The target is the imidazole glycerol phosphate synthase subunit HisH from a Marinimicrobia bacterium, and the binder is a nanobody.

Target sequence: MNKRYALIGIVDYGAGNIGSLSNALTHLQIKHEISSTPKKLSICDGIILPGVGAFQAAIQKLENCDLIPFLKDWAISNKPFLGICLGMQLMLDSSEEDGEHEGLGLIKGKVSPLVDPPRSIHIGWNLVKPVQSFRALQKSEYAYFVHSFACYPEDVDIVIGVTTYGDQFTSMFKRKNMIGVQFHPEKSQRFGLKLLKEFSNKLI
Starting nanobody: EVQLQASGGGLVQAGGSLRLSCAASRSLLIFITMGWYRQAPGKQRELVASITSRGTTNYPDSVKGRFAISRDNAENTVYLQMNSLKPEDTAVYYCNTEFPFGRQFWGQGTQVTVSS

Structure prediction before any mutation:
């Protein structure tokens, strides 16, 4: 019996939490390729777009690596595509972080500051509450957050999970092959590892 | 999209009570605000109760102490308990939910008539 292992591409454009994510995939025994080149990423079965830091700087780094057309083509290919934290935010039309900046335009909506947060930066463990049926999120789960901006999709039907920190925000969405999570699954213990495993196995 | 189904209206005598229900086709957790509005003939539509995702309620003075908004997240339903009803409460009542950046969803109205 031939068993085929998925190859997951981690998009390394110089602004992601690559080490912790790579360690999580290694722990899960998931083969992965870390690359900044479209050619190497194109042979993968799924990709993860990570990120931390400033939205505008990340867009510029993606452009400098010639990754923007690749990411747009991947989005329409129906192959698994996961955005983590800043990577989730990059998938939207635009961000209000430090002005007004265009994103990848894969998800209609915009990135804006947290609304009425208890503190300006949301750091720590918080609940991700399911708002529709989703295999990896069948009940509220704790995940690790570190962000001051959040995604506000236009399409209510893609919202999978929400989190309250001040007003609520979208902490997880799915549109076709694209999944976005505001939390860091590589730092979210059992729930985060389950999500990475199911994503990599094309179960979600 | 989001569908909101309002019910529970009817004819009631002054001093009586009614409970309106608004069933949503989606989890209530996706909305930042849920509420009830009313519109009497010849008047503008006005808010009568709202509840935020954090559970904060708001009422205008005309109904404060008589009306109470609540929600049941398990049933995806928002309620308006209306007590001590007066003839001036006669109106069509609409439920409403708000998704971020001003996007709103409205139910069809339910008629409440309070006779003297």
């Amino acid at each position: 019996m031939n068993k085929r292992y998925a190859l997951i591409g981690i998009v390394d454009y110089g602004a992601g939490n690559i080490g912790s994510l790579s360690n999580a995939l290694t722990h899960l025994q998931i083969k992965h390729e870390i690359s900044s080149t479209p050619k190497k990423l194109s042979i993968c079965d799924g990709i993860i777009l990570p990120g931390v830091g400033a939205f505008q700087a990340a867009i510029q780094k993606l452009e400098n690596c010639d990754l923007i057309p690749f990411l747009k083509d991947w989005a329409i290919s129906n192959k698994p595509f996961l955005g983590i934290c800043l990577g989730m935010q990059l998938m939207l039309d635009s961000s209000e972080e430090d002005g007004e900046h265009e994103g990848l335009g894969l998800i209609k909506g915009k990135v804006s500051p947290l609304v009425d947060p208890p503190r300006s930066i949301h750091i720590g463990w918080n609940l991700v509450k399911p708002v529709q049926s989703f295999r990896a999120l069948q009940k509220s789960e704790y995940a690790y957050f570190v962000h001051s901006f959040a995604c506000y999709p236009e399409d209510v039907d893609i919202v999978i999970g929400v989190t309250t920190y001040g007003d609520q925000f979208t902490s997880m969405f799915k549109r076709k092959n694209m999944i976005g999570v505001q939390f860091h699954p590589e730092k979210s213990q059992r729930f985060g590892l389950k999500l990475l495993k199911e994503f990599s196995n094309k179960l979600i | 999209e989001v569908q909101l189904q309002a019910s529970g209206g009817g004819l009631v005598q002054a001093g009586g009570s009614l409970r309106l229900s608004c069933a949503a086709s989606r989890s209530l957790l996706i909305f930042i605000t849920m509420g009830w509005y009313r519109q009497a003939p010849g008047k503008q539509r006005e808010l009568v109760a709202s509840i935020t995702s954090r559970g904060t309620t708001n009422y205008p003075d005309s109904v404060k102490g008589r009306f109470a908004i609540s929600r049941d997240n398990a049933e995806n339903t928002v309620y308006l308990q209306m007590n001590s009803l007066k003839p001036e409460d006669t109106a069509v009542y609409y439920c409403n939910t708000e998704f971020p950046f001003g996007r709103q969803f409205w139910g069809q109205g339910t008629q409440v008539t309070v006779s003297s």

Every structure and every binding outcome below is computed, so treat them as a structure prediction model's reasonable guesses, not as lab measurements.

### Design 1: S53T

Flag on S53T: a probable no-op for affinity, so the template stayed as it was. S53 is in the binder's CDR2, where it packed against the target's Q168. T53 made the same contact. The mutation adds only one methyl group and keeps the hydroxyl, which probably explains why so little changed. The model also dropped a hydrogen bond from the backbone of the binder's F31 to Q168, with no visible cost to the prediction.

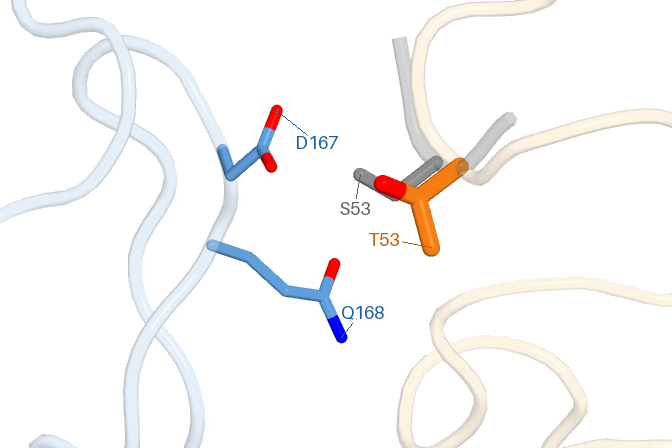
Close-up of S53T near target residues D167 and Q168, with the old side chain in gray, the new one in orange and the target in blue. Each close-up shows one of several predicted models, with close polar atoms joined by dashes; some don't hold up in repeat predictions, and the text doesn't count them.

### Design 2: P100W

Predicted affinity for the P100W variant went up, and by a large margin, so W100 was carried into the template. Residue 100 is in CDR3. As proline it touched only Y152 of the target. As tryptophan it packed on Y152, P153, V159, F169 and T170. The likely reason is size: a broad aromatic side chain can cover a mostly greasy patch that proline was too small to fill. Nearby, the binder's I30 picked up V159, while S53 lost its packing on Q168.

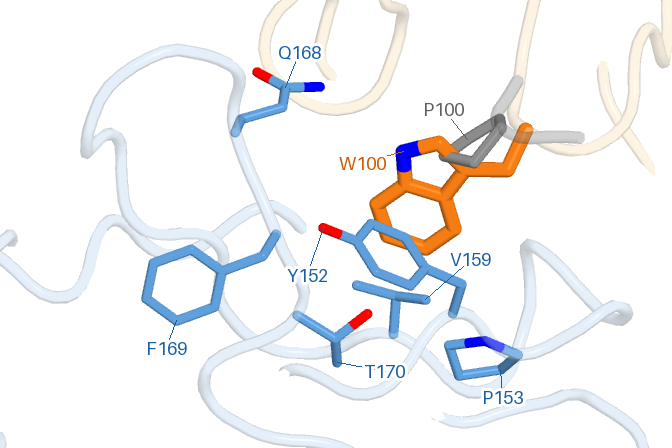
Close-up of P100W with target residues Y152, P153, V159, Q168, F169 and T170.

### Design 3: R26G+S27N+F99I

The R26G+S27N+F99I variant bound the target far worse, probably, and the template was kept. In the template, R26 (CDR1) formed a salt bridge with the target's D157, S27 (CDR1) packed on V131, and F99 (CDR3) packed on D155 and V156. The model couldn't settle on a reliable position for the variant, so there are no new contacts to compare. Glycine has no side chain to pair with D157, which may have contributed, but three mutations went in together and the blame can't be divided.

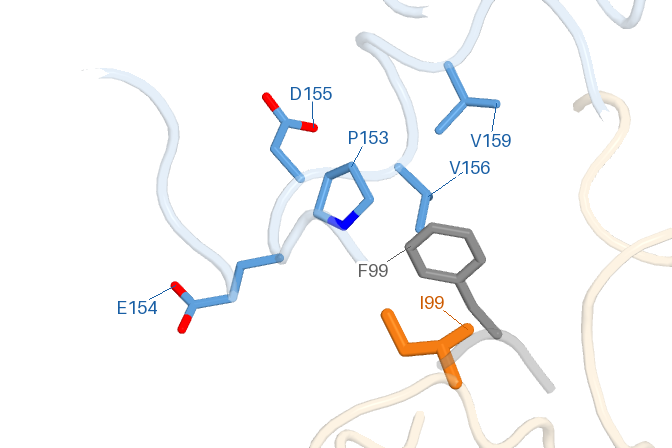
Close-up of F99I with target residues P153, E154, D155, V156 and V159.

### Design 4: F31P

The sequence containing F31P was predicted to bind the target much more loosely, so F31 stayed. F31 is in CDR1, and its listed contact was a backbone hydrogen bond to the target's Q168. With proline there, the model gave no dependable placement. This was a single mutation, so the predicted loss does belong to it. Proline is rigid and probably disturbed the shape of the loop. Losing the hydrogen bond is a weaker explanation, since S53T lost the same bond and came out about even.

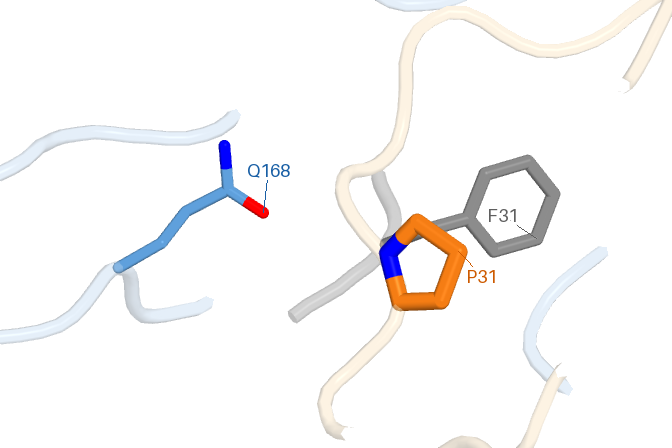
Close-up of F31P beside target residue Q168.

### Design 5: R26Y+I30S+F101W

Against the template, the R26Y+I30S+F101W variant lost heavily on predicted affinity and was dropped. Before the change, R26 held its salt bridge with D157. I30 (CDR1) packed on the target's V131, V156 and V159, with a backbone hydrogen bond to Q168. F101 (CDR3) packed on K110, Y152 and E154. No trustworthy pose came back for the variant. One plausible factor is I30S, which put a small polar side chain where isoleucine had been sitting among three valines. The other two mutations could matter as much.

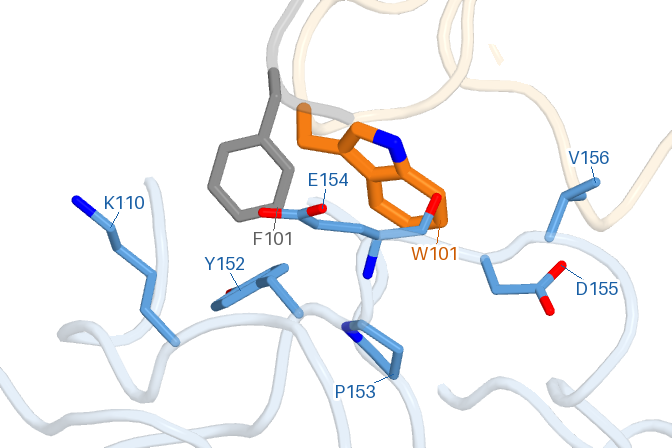
Close-up of F101W, laid onto the earlier design's pose, with target residues K110, Y152, P153, E154, D155 and V156.

### Design 6: L29N+F31T+S53Y

L29N+F31T+S53Y, all within the binding region of the binder, was predicted to strongly disfavor binding to the target. The template didn't change. L29 (CDR1) had packed on K129 and made a backbone hydrogen bond to Q168, F31 had made its own backbone bond to Q168, and S53 had only grazed that residue. So all three mutations fell on or near Q168. The variant's position was too uncertain to read, and the contacts can't say which mutation did the damage. Tyrosine is much bulkier than serine, so crowding at 53 is one possibility.

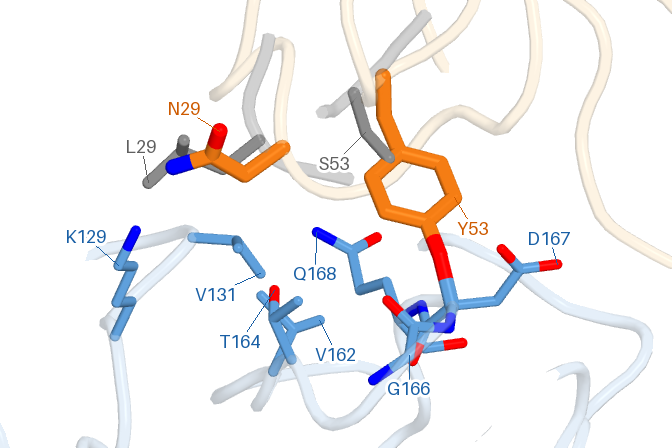
Close-up of L29N and S53Y with target residues K129, V131, V162, T164, G166, D167 and Q168.

### Design 7: I30P+F31M+F101Y

Flag on I30P+F31M+F101Y: a probable large affinity loss, so none of the three was kept. This time there was a pose to inspect. P30 had lost the packing on V131, V156 and V159 and only brushed K129 and Q168. M31 kept the backbone hydrogen bond to Q168 and added packing on V162 and Q168. Y101 looked healthy, packing on G109, K110, Y152 and E154, with side-chain hydrogen bonds to the backbone of K110 and Y152. The lost valine contacts at 30 are the likeliest weak point, though the bundle doesn't prove it.

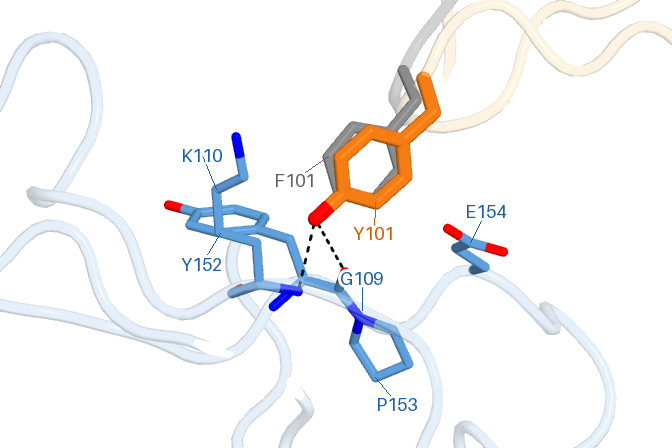
Close-up of F101Y with target residues G109, K110, Y152, P153 and E154.

### Design 8: L29S+I32V+R54K

Predicted affinity for the L29S+I32V+R54K variant went down, plainly though not as drastically as in some designs above. The template was kept. K54 (CDR2) preserved R54's salt bridges with D116 and D167 and its packing on G166. S29 kept the backbone hydrogen bond to Q168 but lost the packing on K129. I32 (CDR1) had barely met Q168, and V32 had no steady contact at all. W100 also gave up P153 and T170 while gaining Q168. The shorter side chain at 29 may explain part of the drop, but the mutations weren't separated.

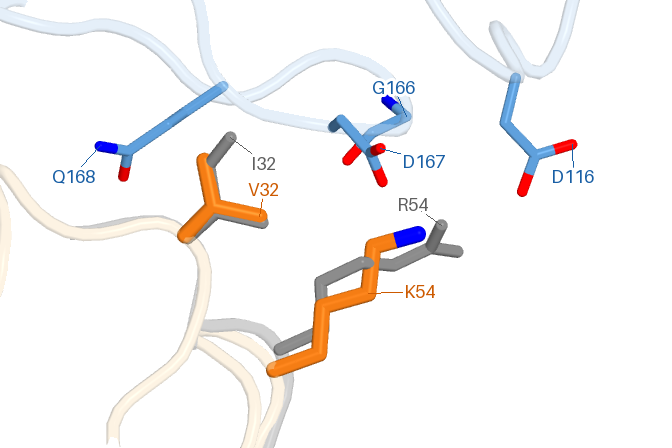
Close-up of R54K and I32V with target residues D116, G166, D167 and Q168.

### Design 9: L29E

The L29E variant bound the target about equally well, probably, and L29 stayed in the template. Leucine had packed on the target's K129. Glutamate formed a salt bridge with that same lysine and kept the backbone hydrogen bond to Q168. A negative charge facing a positive one is a sensible swap for greasy packing, which would fit the flat result. Since this mutation was tested alone, it suggests that position 29 doesn't strictly need a hydrophobic residue.

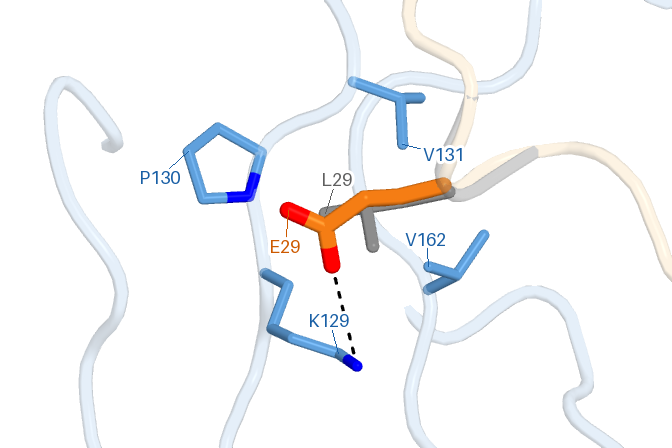
Close-up of L29E with target residues K129, P130, V131 and V162.

### Design 10: I30Y+R54G+W100I

The sequence containing I30Y+R54G+W100I was predicted to bind the target far more loosely, and the template held. The mutations hit three busy positions: I30 on its valines, R54 with its salt bridges to D116 and D167, and W100 on Y152, P153, V159, F169 and T170. The model had no confident placement for the result. R54G removed the charge facing two aspartates and W100I removed the broad aromatic ring, so either could plausibly have hurt. The design doesn't tell them apart.

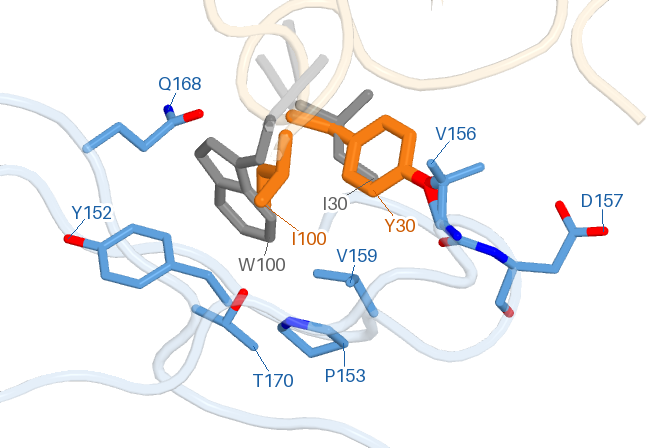
Close-up of I30Y and W100I with target residues Y152, P153, V156, D157, V159, Q168 and T170.

### Design 11: S27G+F99Y

Against the template, the S27G+F99Y variant won on predicted affinity, and both mutations were carried forward. S27 had packed on V131, while G27 made a backbone-to-backbone hydrogen bond with it. F99 had packed on D155 and V156. Y99 kept V156 and used its side chain to hydrogen-bond the backbone of P153. That fits simple chemistry, since tyrosine is roughly phenylalanine plus a hydroxyl. Elsewhere, L29 gained V162, S53 gained a hydrogen bond to Q168, W100 gained packing on Q168, and I30 lost its backbone bond to Q168. The credit is shared between the two mutations.

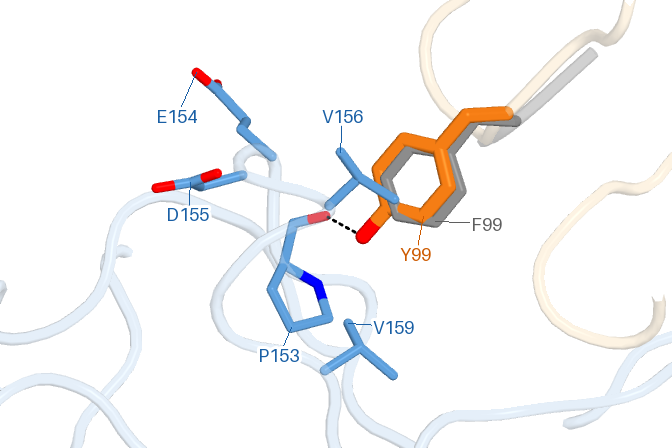
Close-up of F99Y with target residues P153, E154, D155, V156 and V159.

### Design 12: G27I+I30V+I32F

G27I+I30V+I32F, within the binding region of the binder, was predicted to strongly disfavor binding to the target, so the template was retained. All three positions are in CDR1. G27 had its backbone bond with V131, I30 packed on V131, V156 and V159, and I32 barely reached Q168. The variant gave no reliable pose. I30V is a mild trim, whereas G27I puts a bulky side chain where there was none, so crowding at 27 is a reasonable suspicion. It's no more than that.

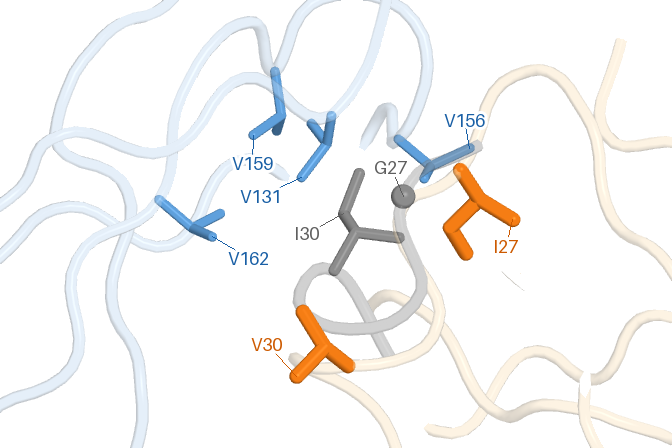
Close-up of I30V and G27I, laid onto the earlier design's pose, with target residues V131, V156, V159 and V162.

### Design 13: R54Y+R103Y

Flag on R54Y+R103Y: a probable large affinity loss, and both arginines stayed. Y54 still packed on G166 and D167, and it hydrogen-bonded to D167 and to the backbone of G166 and D167. It had no salt bridge to D116 or D167, though. In CDR3, R103 had hydrogen-bonded the backbone of E154, and Y103 bonded and packed on E154 instead. The missing positive charge at 54 is the likeliest problem, but R103Y was in the same design. L29, S53 and F101 each lost a contact as well.

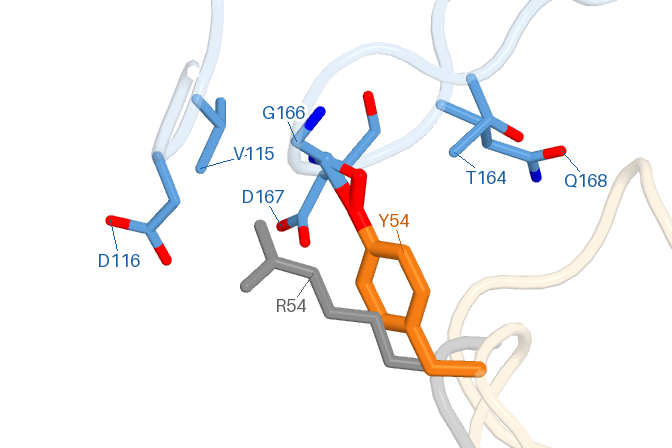
Close-up of R54Y with target residues V115, D116, T164, G166, D167 and Q168.

### Design 14: R26N+F101K

Predicted affinity for the R26N+F101K variant went down sharply, and the template was unchanged. R26 had packed on Q132 and held the salt bridge with D157. F101 had packed on K110, Y152, P153 and E154. The model didn't commit to a position for the new side chains. F101K swapped an aromatic ring for a positive charge close to the target's own K110, which looks unfavorable, but R26N also removed a charge, and the two effects can't be split.

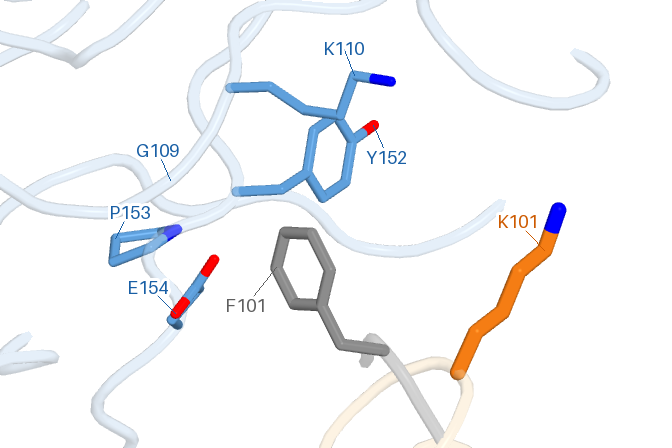
Close-up of F101K, laid onto the earlier design's pose, with target residues G109, K110, Y152, P153 and E154.

### Design 15: L29G+S53V

The L29G+S53V variant bound the target far worse, probably, and neither mutation was kept. G29 still made the backbone hydrogen bond to Q168 but had no side chain left to pack on K129 and V162. V53 packed on Q168, where S53 had hydrogen-bonded to it. F31's backbone bond to Q168 also went, along with R54's packing on D167 and W100's on P153. Lost side-chain contact at 29 and lost polarity at 53 both fit the drop, without showing which counted more.

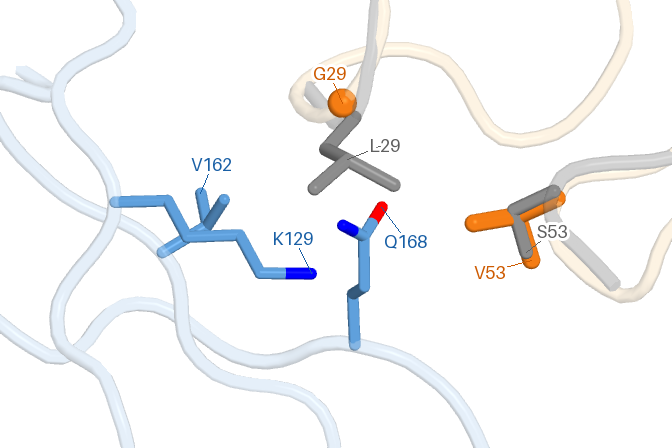
Close-up of L29G and S53V with target residues K129, V162 and Q168.

### Design 16: R26H+I30V+F101Y

The sequence containing R26H+I30V+F101Y was predicted to bind the target more tightly, and all three mutations entered the template. H26 kept its packing on Q132 and made a hydrogen bond to D157 in place of the salt bridge. V30 still packed on V131, V156 and V159. Y101 packed on Y152 and E154, and its side chain hydrogen-bonded the backbone of K110 and Y152. Those added polar contacts may have helped, but the gain belongs to the trio. L29 lost V162 and W100 lost T170 along the way.

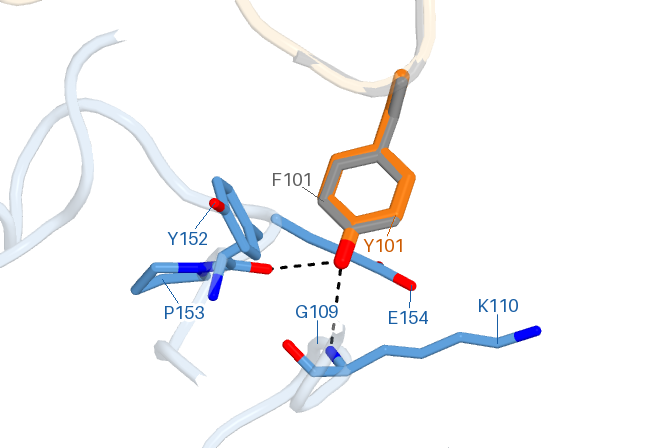
Close-up of F101Y with target residues G109, K110, Y152, P153 and E154.

### The best design

Design 16 was the overall best, predicted to bind far better than the starting nanobody. It carries R26H, S27G, I30V, F99Y, P100W and F101Y.

Final sequence: EVQLQASGGGLVQAGGSLRLSCAASHGLLVFITMGWYRQAPGKQRELVASITSRGTTNYPDSVKGRFAISRDNAENTVYLQMNSLKPEDTAVYYCNTEYWYGRQFWGQGTQVTVSS

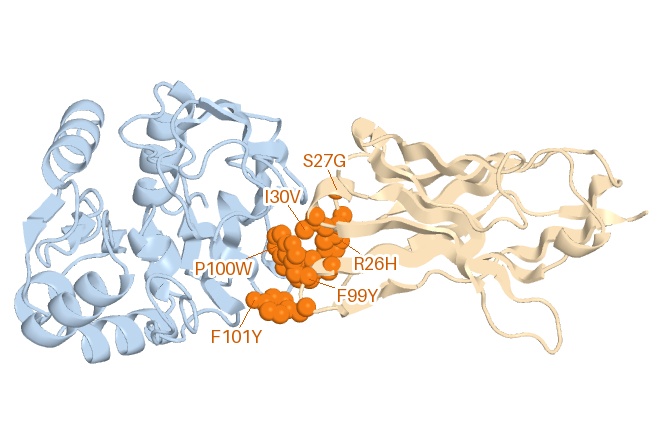
The whole final complex, with the target in pale blue, the binder in pale orange and the side chains that differ from the start shown as orange spheres.

### What this target wants from a binder

The predictions favor a large aromatic at binder position 100, against the target's Y152, Q168 and F169. P100W is the clearest lesson, because it was tested alone and gave a large gain. Tyrosine at 99 and 101 also looks good, pairing ring contacts with hydrogen bonds to the target's backbone, though both arrived alongside other mutations. F101Y also appeared in a losing bundle, so it can't rescue a poor partner.

At 54, keep arginine facing D116 and D167. Every design that replaced it was predicted to be worse, including the one with lysine, but always with other mutations present. At 30, a compact greasy residue suits the pocket of V131, V156 and V159. Valine was in the best design, while serine, proline and tyrosine appeared only in losing bundles.

Position 26 seems to want a side chain that can reach D157: arginine and histidine worked, while glycine, tyrosine and asparagine came only in losing company. Glycine fits at 27. Position 29 accepts leucine or glutamate over K129, and small or neutral polar replacements look risky. At 53, stay small and polar: serine and threonine came out about level.

Avoid proline at 31, the one clear single-mutation loss. Be wary of bulk at 27 and of a positive charge at 101, though neither was tested alone.